# Mutations in a minibinder against a flavodoxin-like domain-containing protein

The target is a flavodoxin-like domain-containing protein from Candidatus Peregrinibacteria.

Target sequence: MALLHVVYSTSTGHTEHVVDTLLPVLIRKDVTAEKQRAEAASAEDLLKGDVLLLACGTWNTGGSEGQLHPHMHALLTDRARAVDLNKKPCALIALGDSRYYYTARATEHLMKFVREHNGTMCVDPLILIGEPYGQEEKIAAWGQKLLAKVTPKQS

Starting minibinder sequence: SGLVDNIIDAAEQVEKAIIKYAKEHGKSLAAVERFSKKRLAKLEKLRKQAAAAGDDAEKRLELAAKAMDLLYEFGHFYKQLRQ

Predicted starting complex, target first:
Amino acid sequence: MALLHVVYSTSTGHTEHVVDTLLPVLIRKDVTAEKQRAEAASAEDLLKGDVLLLACGTWNTGGSEGQLHPHMHALLTDRARAVDLNKKPCALIALGDSRYYYTARATEHLMKFVREHNGTMCVDPLILIGEPYGQEEKIAAWGQKLLAKVTPKQS
Amino acid sequence: SGLVDNIIDAAEQVEKAIIKYAKEHGKSLAAVERFSKKRLAKLEKLRKQAAAAGDDAEKRLELAAKAMDLLYEFGHFYKQLRQ
Repeated sequence: MALLHVVYSTSTGHTEHVVDTLLPVLIRKDVTAEKQRAEAASAEDLLKGDVLLLACGTWNTGGSEGQLHPHMHALLTDRARAVDLNKKPCALIALGDSRYYYTARATEHLMKFVREHNGTMCVDPLILIGEPYGQEEKIAAWGQKLLAKVTPKQS
Repeated sequence: SGLVDNIIDAAEQVEKAIIKYAKEHGKSLAAVERFSKKRLAKLEKLRKQAAAAGDDAEKRLELAAKAMDLLYEFGHFYKQLRQ
């Protein structure tokens, strides 16, 4: 049984909608998933499961555009600054709003965290622009790609 | 497909928002088209380079970073257009 541990940050419900659309796609006979709010996660929680999934919007945390949502920022830059992911497979979802200069720059911050903390990327990041309601087919299609990477091959 | 493909898709979504705004506020669609065509062409070149890079992870990340910079040019253009 493979477990995807999803850590996400959300204030307006947009990122939560993405995660809630994704989870049913990932739950199969041999694969399950669980979600956790970033503000409730410890550094050790990032080591849970077989795959770590991080989902986050792009915010002006710390006074500059193009940053992680405040809760994800606090988790990844402070509480988990020393965590070693030990080659753990990771998957990333970044949300952006076209009205901002650094649209979806959460992508780069999440990738940097995984790279610097010795994780691996098992699938290319999902990058969503604008309102996530109405993008459920894109989310589900990406979820199928992720599922294919975590499902054991038949011998 | 790959990371650069996902970045191209994101740029096309920002372009759609820019076009909608330009139509609603009487901005030059020709200026939007010139801006977008140039950047999408650069993105396509980066996609081909990323595909040709094979297993060179450092090169693929370098190309993805350049693609992200082009996506940000769309965001910047939109912000300027809205001023």

Every structure and every effect on binding described here is a computed prediction, not a measurement.

## Design 1: p.Leu3Arg

The binder mutation p.Leu3Arg is predicted to be severely damaging relative to the starting design, which serves as the current lead. Leu3, early in the binder's first helix, rests against target Met111 and Pro125. Arginine keeps the Met111 contact and makes a backbone hydrogen bond with target Asp124, but leaves Pro125. A long, charged side chain probably suits this nonpolar patch poorly.

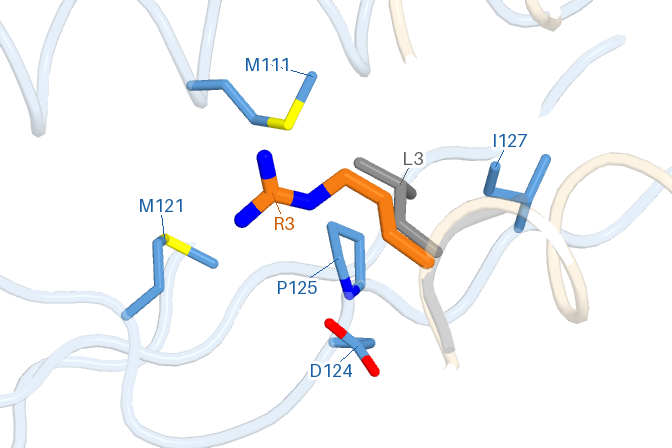
The p.Leu3Arg site with target Met111, Asp124 and Pro125, showing the old side chain in gray, the new one in orange and target residues in blue. Dashes in these pictures mark polar contacts in a single prediction; the text counts only contacts that most of the models share.

## Design 2: p.Val14Tyr

With p.Val14Tyr, predicted affinity is far lower than for the current lead. Val14, in the first helix, fits against target Ser98 and Ile129, whereas the tyrosine variant cannot be placed reliably on the target. A space that accommodates valine may be too tight for an aromatic ring.

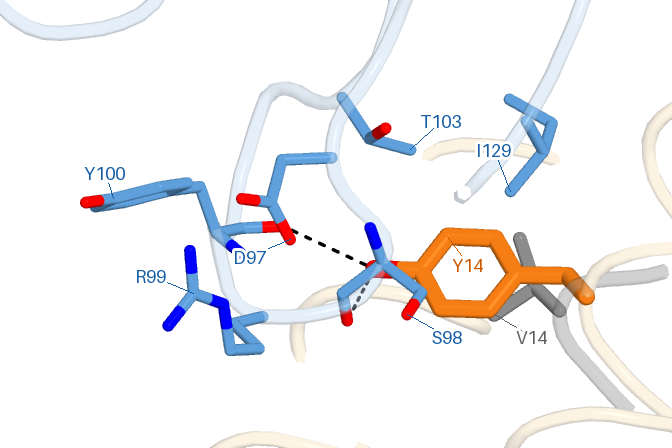
The p.Val14Tyr site with target Ser98, Arg99 and Ile129.

## Design 3: p.Asn6Ser + p.Gly75Leu

Together, p.Asn6Ser + p.Gly75Leu are expected to reduce affinity sharply. In the current lead, Asn6 of the first helix hydrogen-bonds to the backbone of target Pro125, and Gly75 of the third helix grazes target Ser98, Tyr100, Tyr101 and Thr103. The double mutant has no dependable binding geometry. Leucine could crowd the target loop, and serine may be too short for the hydrogen bond, but this design cannot separate the effects.

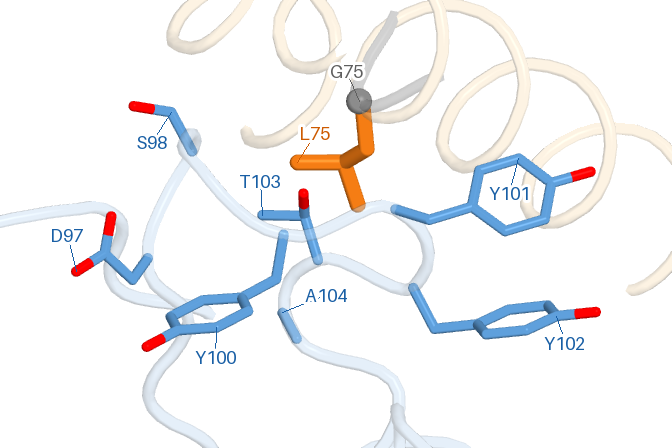
The p.Gly75Leu mutation, laid onto the earlier design's pose, with target Ser98, Tyr100, Tyr101 and Thr103.

## Design 4: p.Met68Tyr

The mutation p.Met68Tyr is predicted to diminish binding. Met68, in the third helix, lies against Glu108 on a target helix. Tyrosine keeps this contact and reaches target Thr107, while binder Ser1 gains a hydrogen bond to target Lys145. These additions do not explain the decline, although the tyrosine hydroxyl may be costly to bury here.

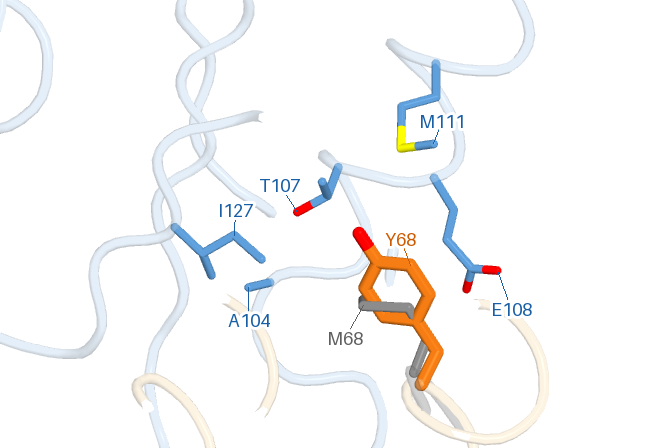
The p.Met68Tyr site with target Thr107, Glu108 and Met111.

## Design 5: p.Asp9Val

For p.Asp9Val, predicted affinity is lower. Asp9, in the first helix, forms a salt bridge with target Lys138, which the uncharged valine only brushes. Binder Gln13 picks up hydrogen bonds to target Gln135 and Lys138, but these apparently do not make up for the lost charge pair.

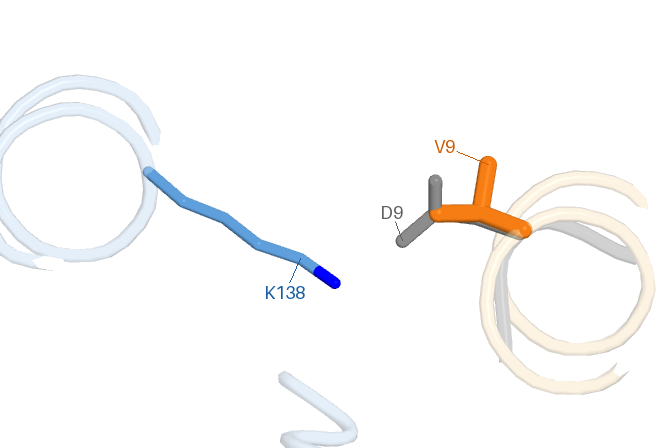
The p.Asp9Val site with target Lys138.

## Design 6: p.His76Ser

Introducing p.His76Ser is predicted to be damaging. Histidine and serine at this third-helix position both touch target Tyr101, so the contact partner offers no explanation. One possibility is that the histidine ring covers more of the aromatic surface than a small hydroxyl side chain can.

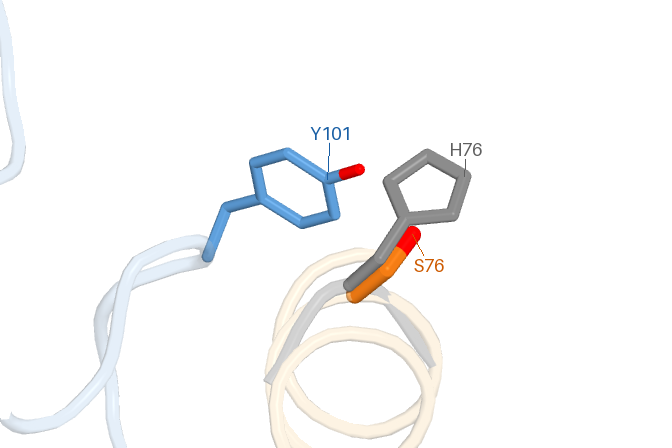
The p.His76Ser site with target Tyr101.

## Design 7: p.Tyr72Ile

The mutation p.Tyr72Ile is expected to reduce affinity greatly. From the third helix, Tyr72 lies against target Tyr102, Arg105 and Glu108 and hydrogen-bonds to that glutamate. With isoleucine, the binder's position on the target becomes uncertain. The shorter, branched side chain offers neither a flat ring nor a hydroxyl, and both may matter.

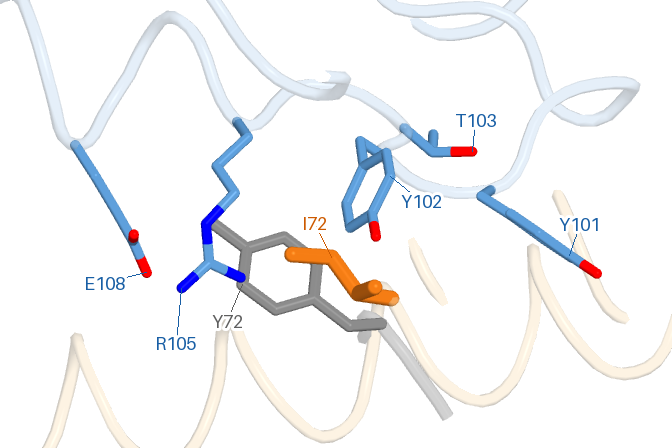
The p.Tyr72Ile site with target Tyr102, Arg105 and Glu108.

## Design 8: p.Gln13Leu

With p.Gln13Leu, binding is predicted to diminish substantially. Gln13, in the first helix, leans on Ile129 in a target strand, and the leucine variant yields no trustworthy complex. That contact alone does not account for the result, since leucine usually suits an isoleucine partner. The nearby target residues Gln135 and Lys138 may favor a polar tip.

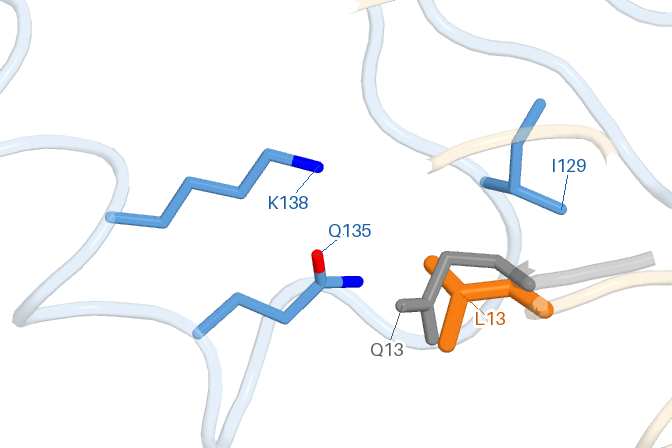
The p.Gln13Leu site with target Ile129, Gln135 and Lys138.

## Design 9: p.Arg82Trp

The mutation p.Arg82Trp is predicted to be tolerated, with essentially no change, and is not carried forward. Arg82, near the end of the third helix, lies along target Arg99 and hydrogen-bonds to its backbone. Tryptophan makes no lasting contact with the target. The arginine may contribute little overall, perhaps because its contacts also bring positive charges together.

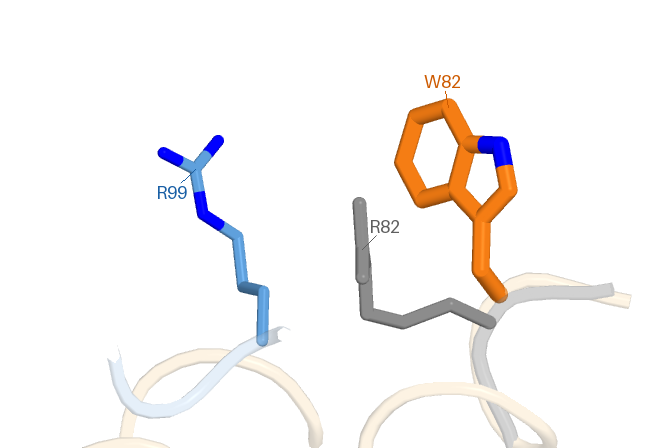
The p.Arg82Trp site with target Arg99.

## Design 10: p.Gln80Asn

The mutation p.Gln80Asn is predicted to be advantageous, and this design becomes the current lead. Neither glutamine nor the shorter asparagine engages the target consistently from this position late in the third helix. Direct contacts therefore do not explain the gain, which might reflect a subtle adjustment of the helix end.

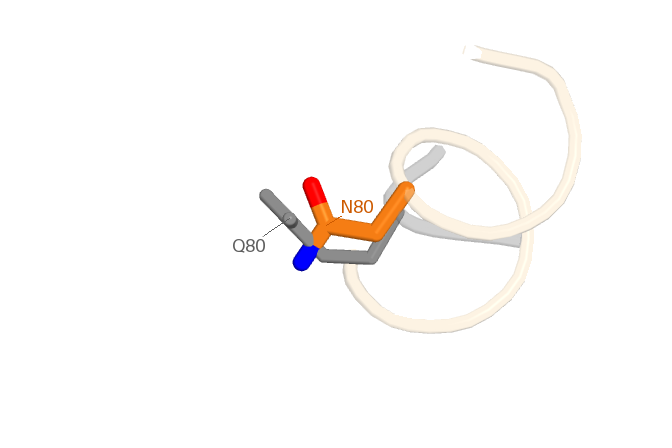
The p.Gln80Asn site, with no target residue close enough to be drawn.

## Design 11: p.Ala10Leu

For p.Ala10Leu, predicted affinity falls far below that of the current lead. Ala10, in the first helix, sits against target Ile129, but the leucine variant finds no well-defined placement. Although both side chains are nonpolar, the larger one probably prevents the helix from closely approaching the target strand.

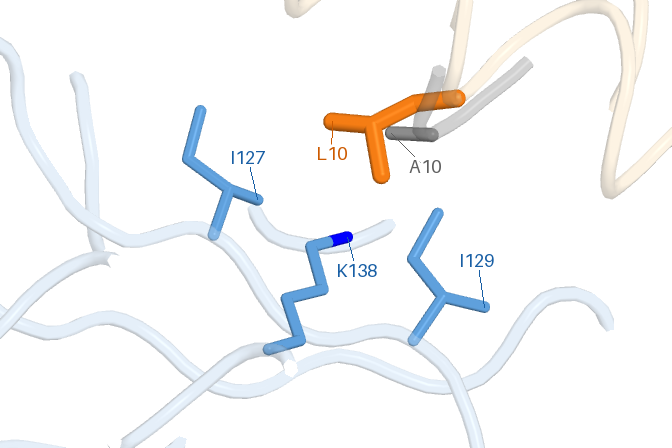
The p.Ala10Leu site with target Ile127, Ile129 and Lys138.

## Design 12: p.Tyr78His

The mutation p.Tyr78His is expected to enhance affinity and joins p.Gln80Asn in the current lead. Tyr78, in the third helix, rests against the target loop residues Ser98 and Arg99. Histidine preserves these contacts and hydrogen-bonds to both the backbone and the side chain of Ser98. Its smaller ring, with nitrogens able to donate or accept hydrogen bonds, seems better matched to this polar loop, even though binder Arg82 loses its hydrogen bond to the Arg99 backbone.

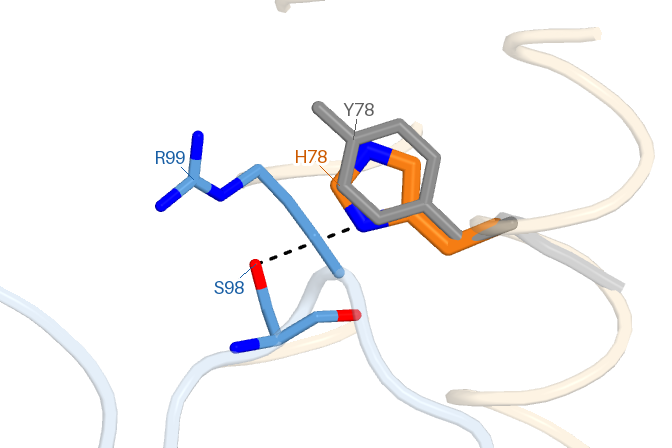
The p.Tyr78His site with target Ser98 and Arg99.

## Design 13: p.Leu3Tyr + p.Gly75Leu

The pair p.Leu3Tyr + p.Gly75Leu is predicted to be highly damaging. In the current lead, Leu3 contacts target Met111, Asp124 and Pro125, while Gly75 skims the target loop between Ser98 and Thr103. The variant's binding arrangement is unresolved. Both mutations add bulk, and either could be responsible, although p.Gly75Leu is shared with the similarly affected design 3.

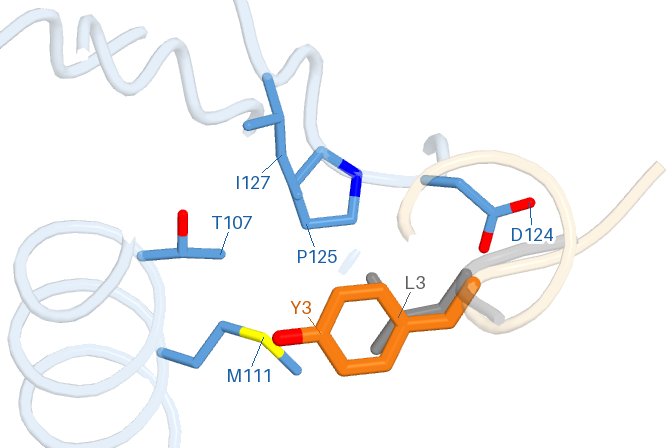
The p.Leu3Tyr site with target Met111, Asp124 and Pro125.

## Design 14: p.Tyr72Glu + p.Gly75Ala

Combining p.Tyr72Glu + p.Gly75Ala is expected to reduce affinity drastically. The complex can no longer be modelled with confidence. Glutamate removes the ring that meets target Tyr102 and Arg105, and would put a negative charge beside target Glu108, the tyrosine's hydrogen-bond partner. Alanine adds a methyl group where glycine nears the target loop. The cost of each mutation alone is unknown.

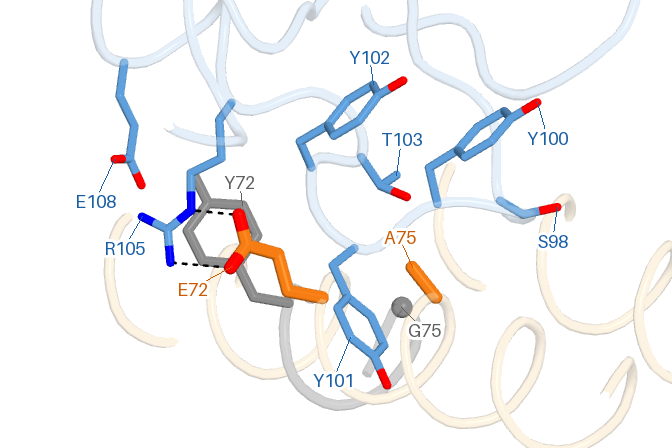
The p.Tyr72Glu + p.Gly75Ala sites with target Ser98, Tyr101, Tyr102, Arg105 and Glu108.

## Design 15: p.Tyr72Met

With p.Tyr72Met, predicted affinity is much lower. Methionine still reaches target Tyr102 and Arg105, but loses the tyrosine's contact and hydrogen bond with target Glu108. Binder Asp69 also comes near Glu108, where the negative charges may repel. Taken with the isoleucine and glutamate variants, this suggests that the site needs the ring, the hydroxyl or both, and that nonpolar contact alone is insufficient.

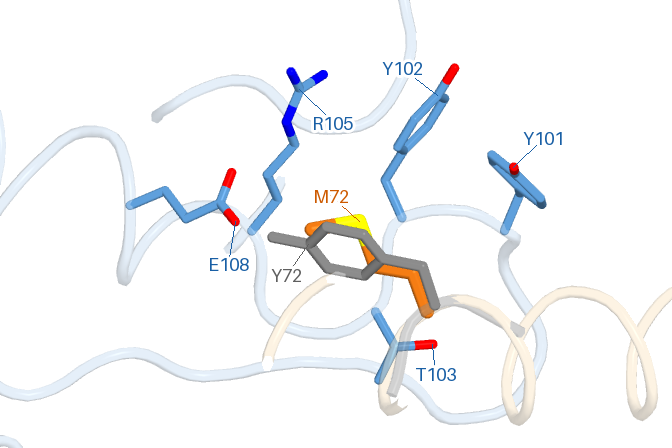
The p.Tyr72Met site with target Tyr102, Arg105 and Glu108.

## Design 16: p.Leu3Asn + p.Lys79Ser

The double mutation p.Leu3Asn + p.Lys79Ser is predicted to diminish binding. Asn3 makes a backbone hydrogen bond with target Asp124 but gives up leucine's nonpolar contacts, including those with target Met111 and Pro125. In the third helix, replacing Lys79 removes a salt bridge to target Glu65 and leaves a serine in only glancing contact with target Arg99. Either loss could contribute.

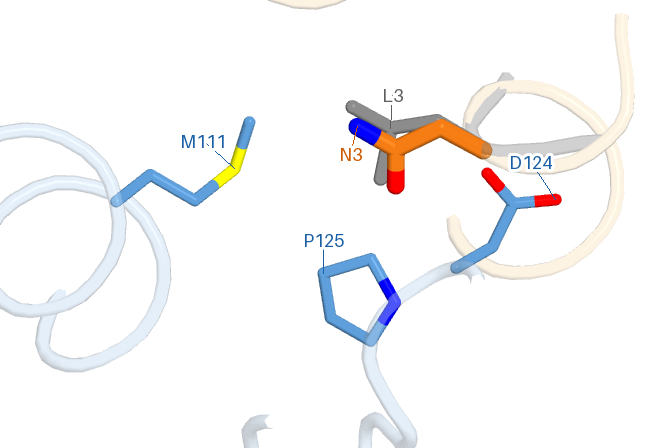
The p.Leu3Asn site with target Met111, Asp124 and Pro125.

## Design 17: p.Gly75Thr

On its own, p.Gly75Thr is expected to reduce affinity. Where glycine only skirts the target loop, threonine presses against Ser98, Tyr101 and Thr103 and hydrogen-bonds to the Tyr101 backbone. Binder Leu71 also gains contact with target Thr103. However, binder Tyr72 no longer lies against target Glu108, nor binder His78 against target Arg99. A side chain here seems to displace its neighbors from more useful positions, consistent with the declines in the designs carrying leucine or alanine.

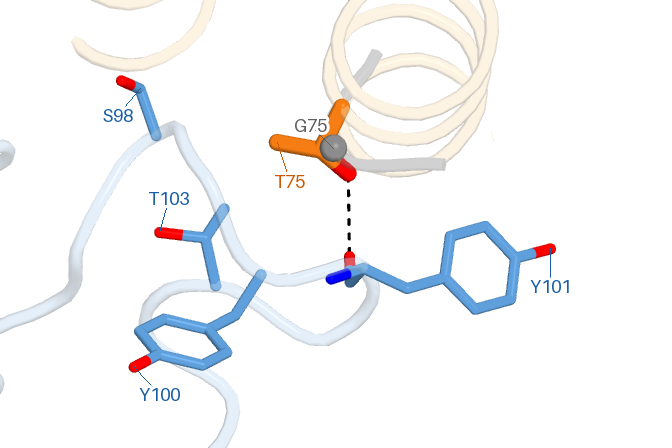
The p.Gly75Thr site with target Ser98, Tyr100, Tyr101 and Thr103.

## Design 18: p.Ala51Glu + p.Met68Phe

Together, p.Ala51Glu + p.Met68Phe are predicted to boost binding, and both enter the current lead. Position 51, in the second helix, has no persistent target contact before or after. Phe68 keeps methionine's contact with target Glu108 and extends to target Thr107, Met111 and Ile127, while binder Leu61 now meets target Arg115.

The ring plausibly fills a largely nonpolar site without the hydroxyl that may have hindered tyrosine in design 4. Neither mutation is tested alone, however, so the gain belongs to the pair.

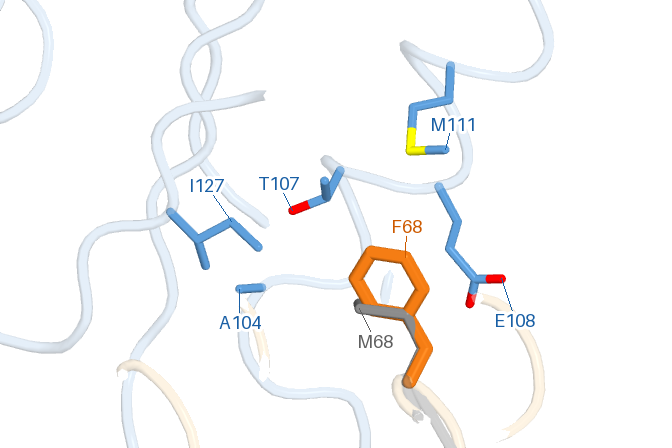
The p.Met68Phe site with target Thr107, Glu108, Met111 and Ile127.

## Design 19: p.Asn6Gly

The mutation p.Asn6Gly is predicted to be tolerated, with about the same affinity as the current lead, and is not adopted. Glycine loses asparagine's hydrogen bond to the backbone of target Pro125 and only brushes target Ile127. Binder Leu61 also parts from target Arg115. Both interactions thus appear dispensable, which suggests, without proving, that p.Gly75Leu is the main liability in design 3.

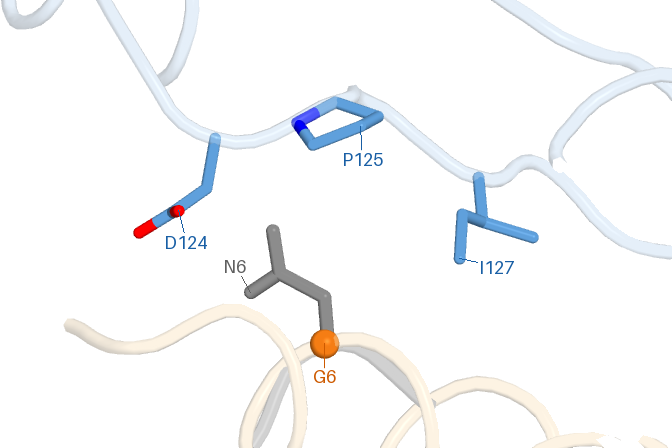
The p.Asn6Gly site with target Asp124, Pro125 and Ile127.

## Final design and the target's preferences

The best design overall is design 18, which carries p.Ala51Glu + p.Met68Phe + p.Tyr78His + p.Gln80Asn. Its predicted affinity is far higher than that of the starting design, and its interface is modelled with confidence.

Final minibinder sequence: SGLVDNIIDAAEQVEKAIIKYAKEHGKSLAAVERFSKKRLAKLEKLRKQAEAAGDDAEKRLELAAKAFDLLYEFGHFHKNLRQ

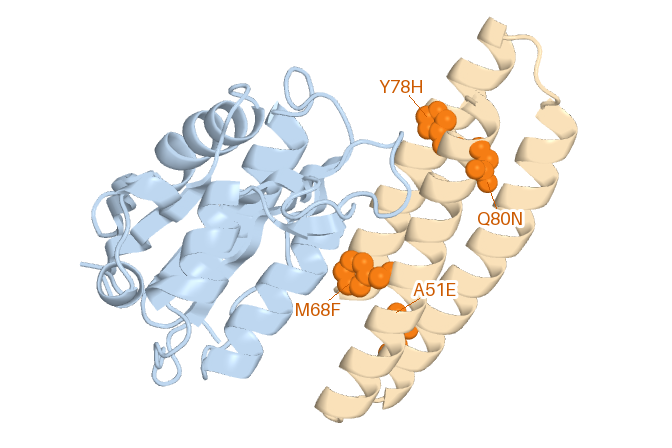
The whole final complex, with the target in pale blue, the binder in pale orange and the side chains that differ from the start as orange spheres.

The binder's first and third helices carry the interface. On the first, the predictions favor leucine at position 3 against target Met111 and Pro125, and the compact Ala10 and Val14 against the target strand bearing Ile129. They also favor Gln13 beside Ile129 and an acidic residue at position 9 to pair with target Lys138.

On the third helix, they favor tyrosine at position 72, with its ring against target Tyr102 and Arg105 and a hydrogen bond to target Glu108. Glycine at 75 leaves room for the target loop, while histidines at 76 and 78 meet target Tyr101 and Ser98, respectively. Phe68, facing target Met111 and Ile127, is favored in combination with binder Glu51. Binder Lys79 pairs with target Glu65, although its contribution is not isolated, and binder Asn80 is favored for reasons the contacts do not reveal. The hydrogen bonds of binder Asn6 and Arg82 appear optional.

The predictions disfavor added bulk at binder positions 10, 14 and 75, arginine at 3, nonpolar replacements at 9 and 13, tyrosine at 68, serine at 76 and every tested replacement of Tyr72. New contacts are not enough in themselves: this target appears to favor those that leave the existing close fit intact.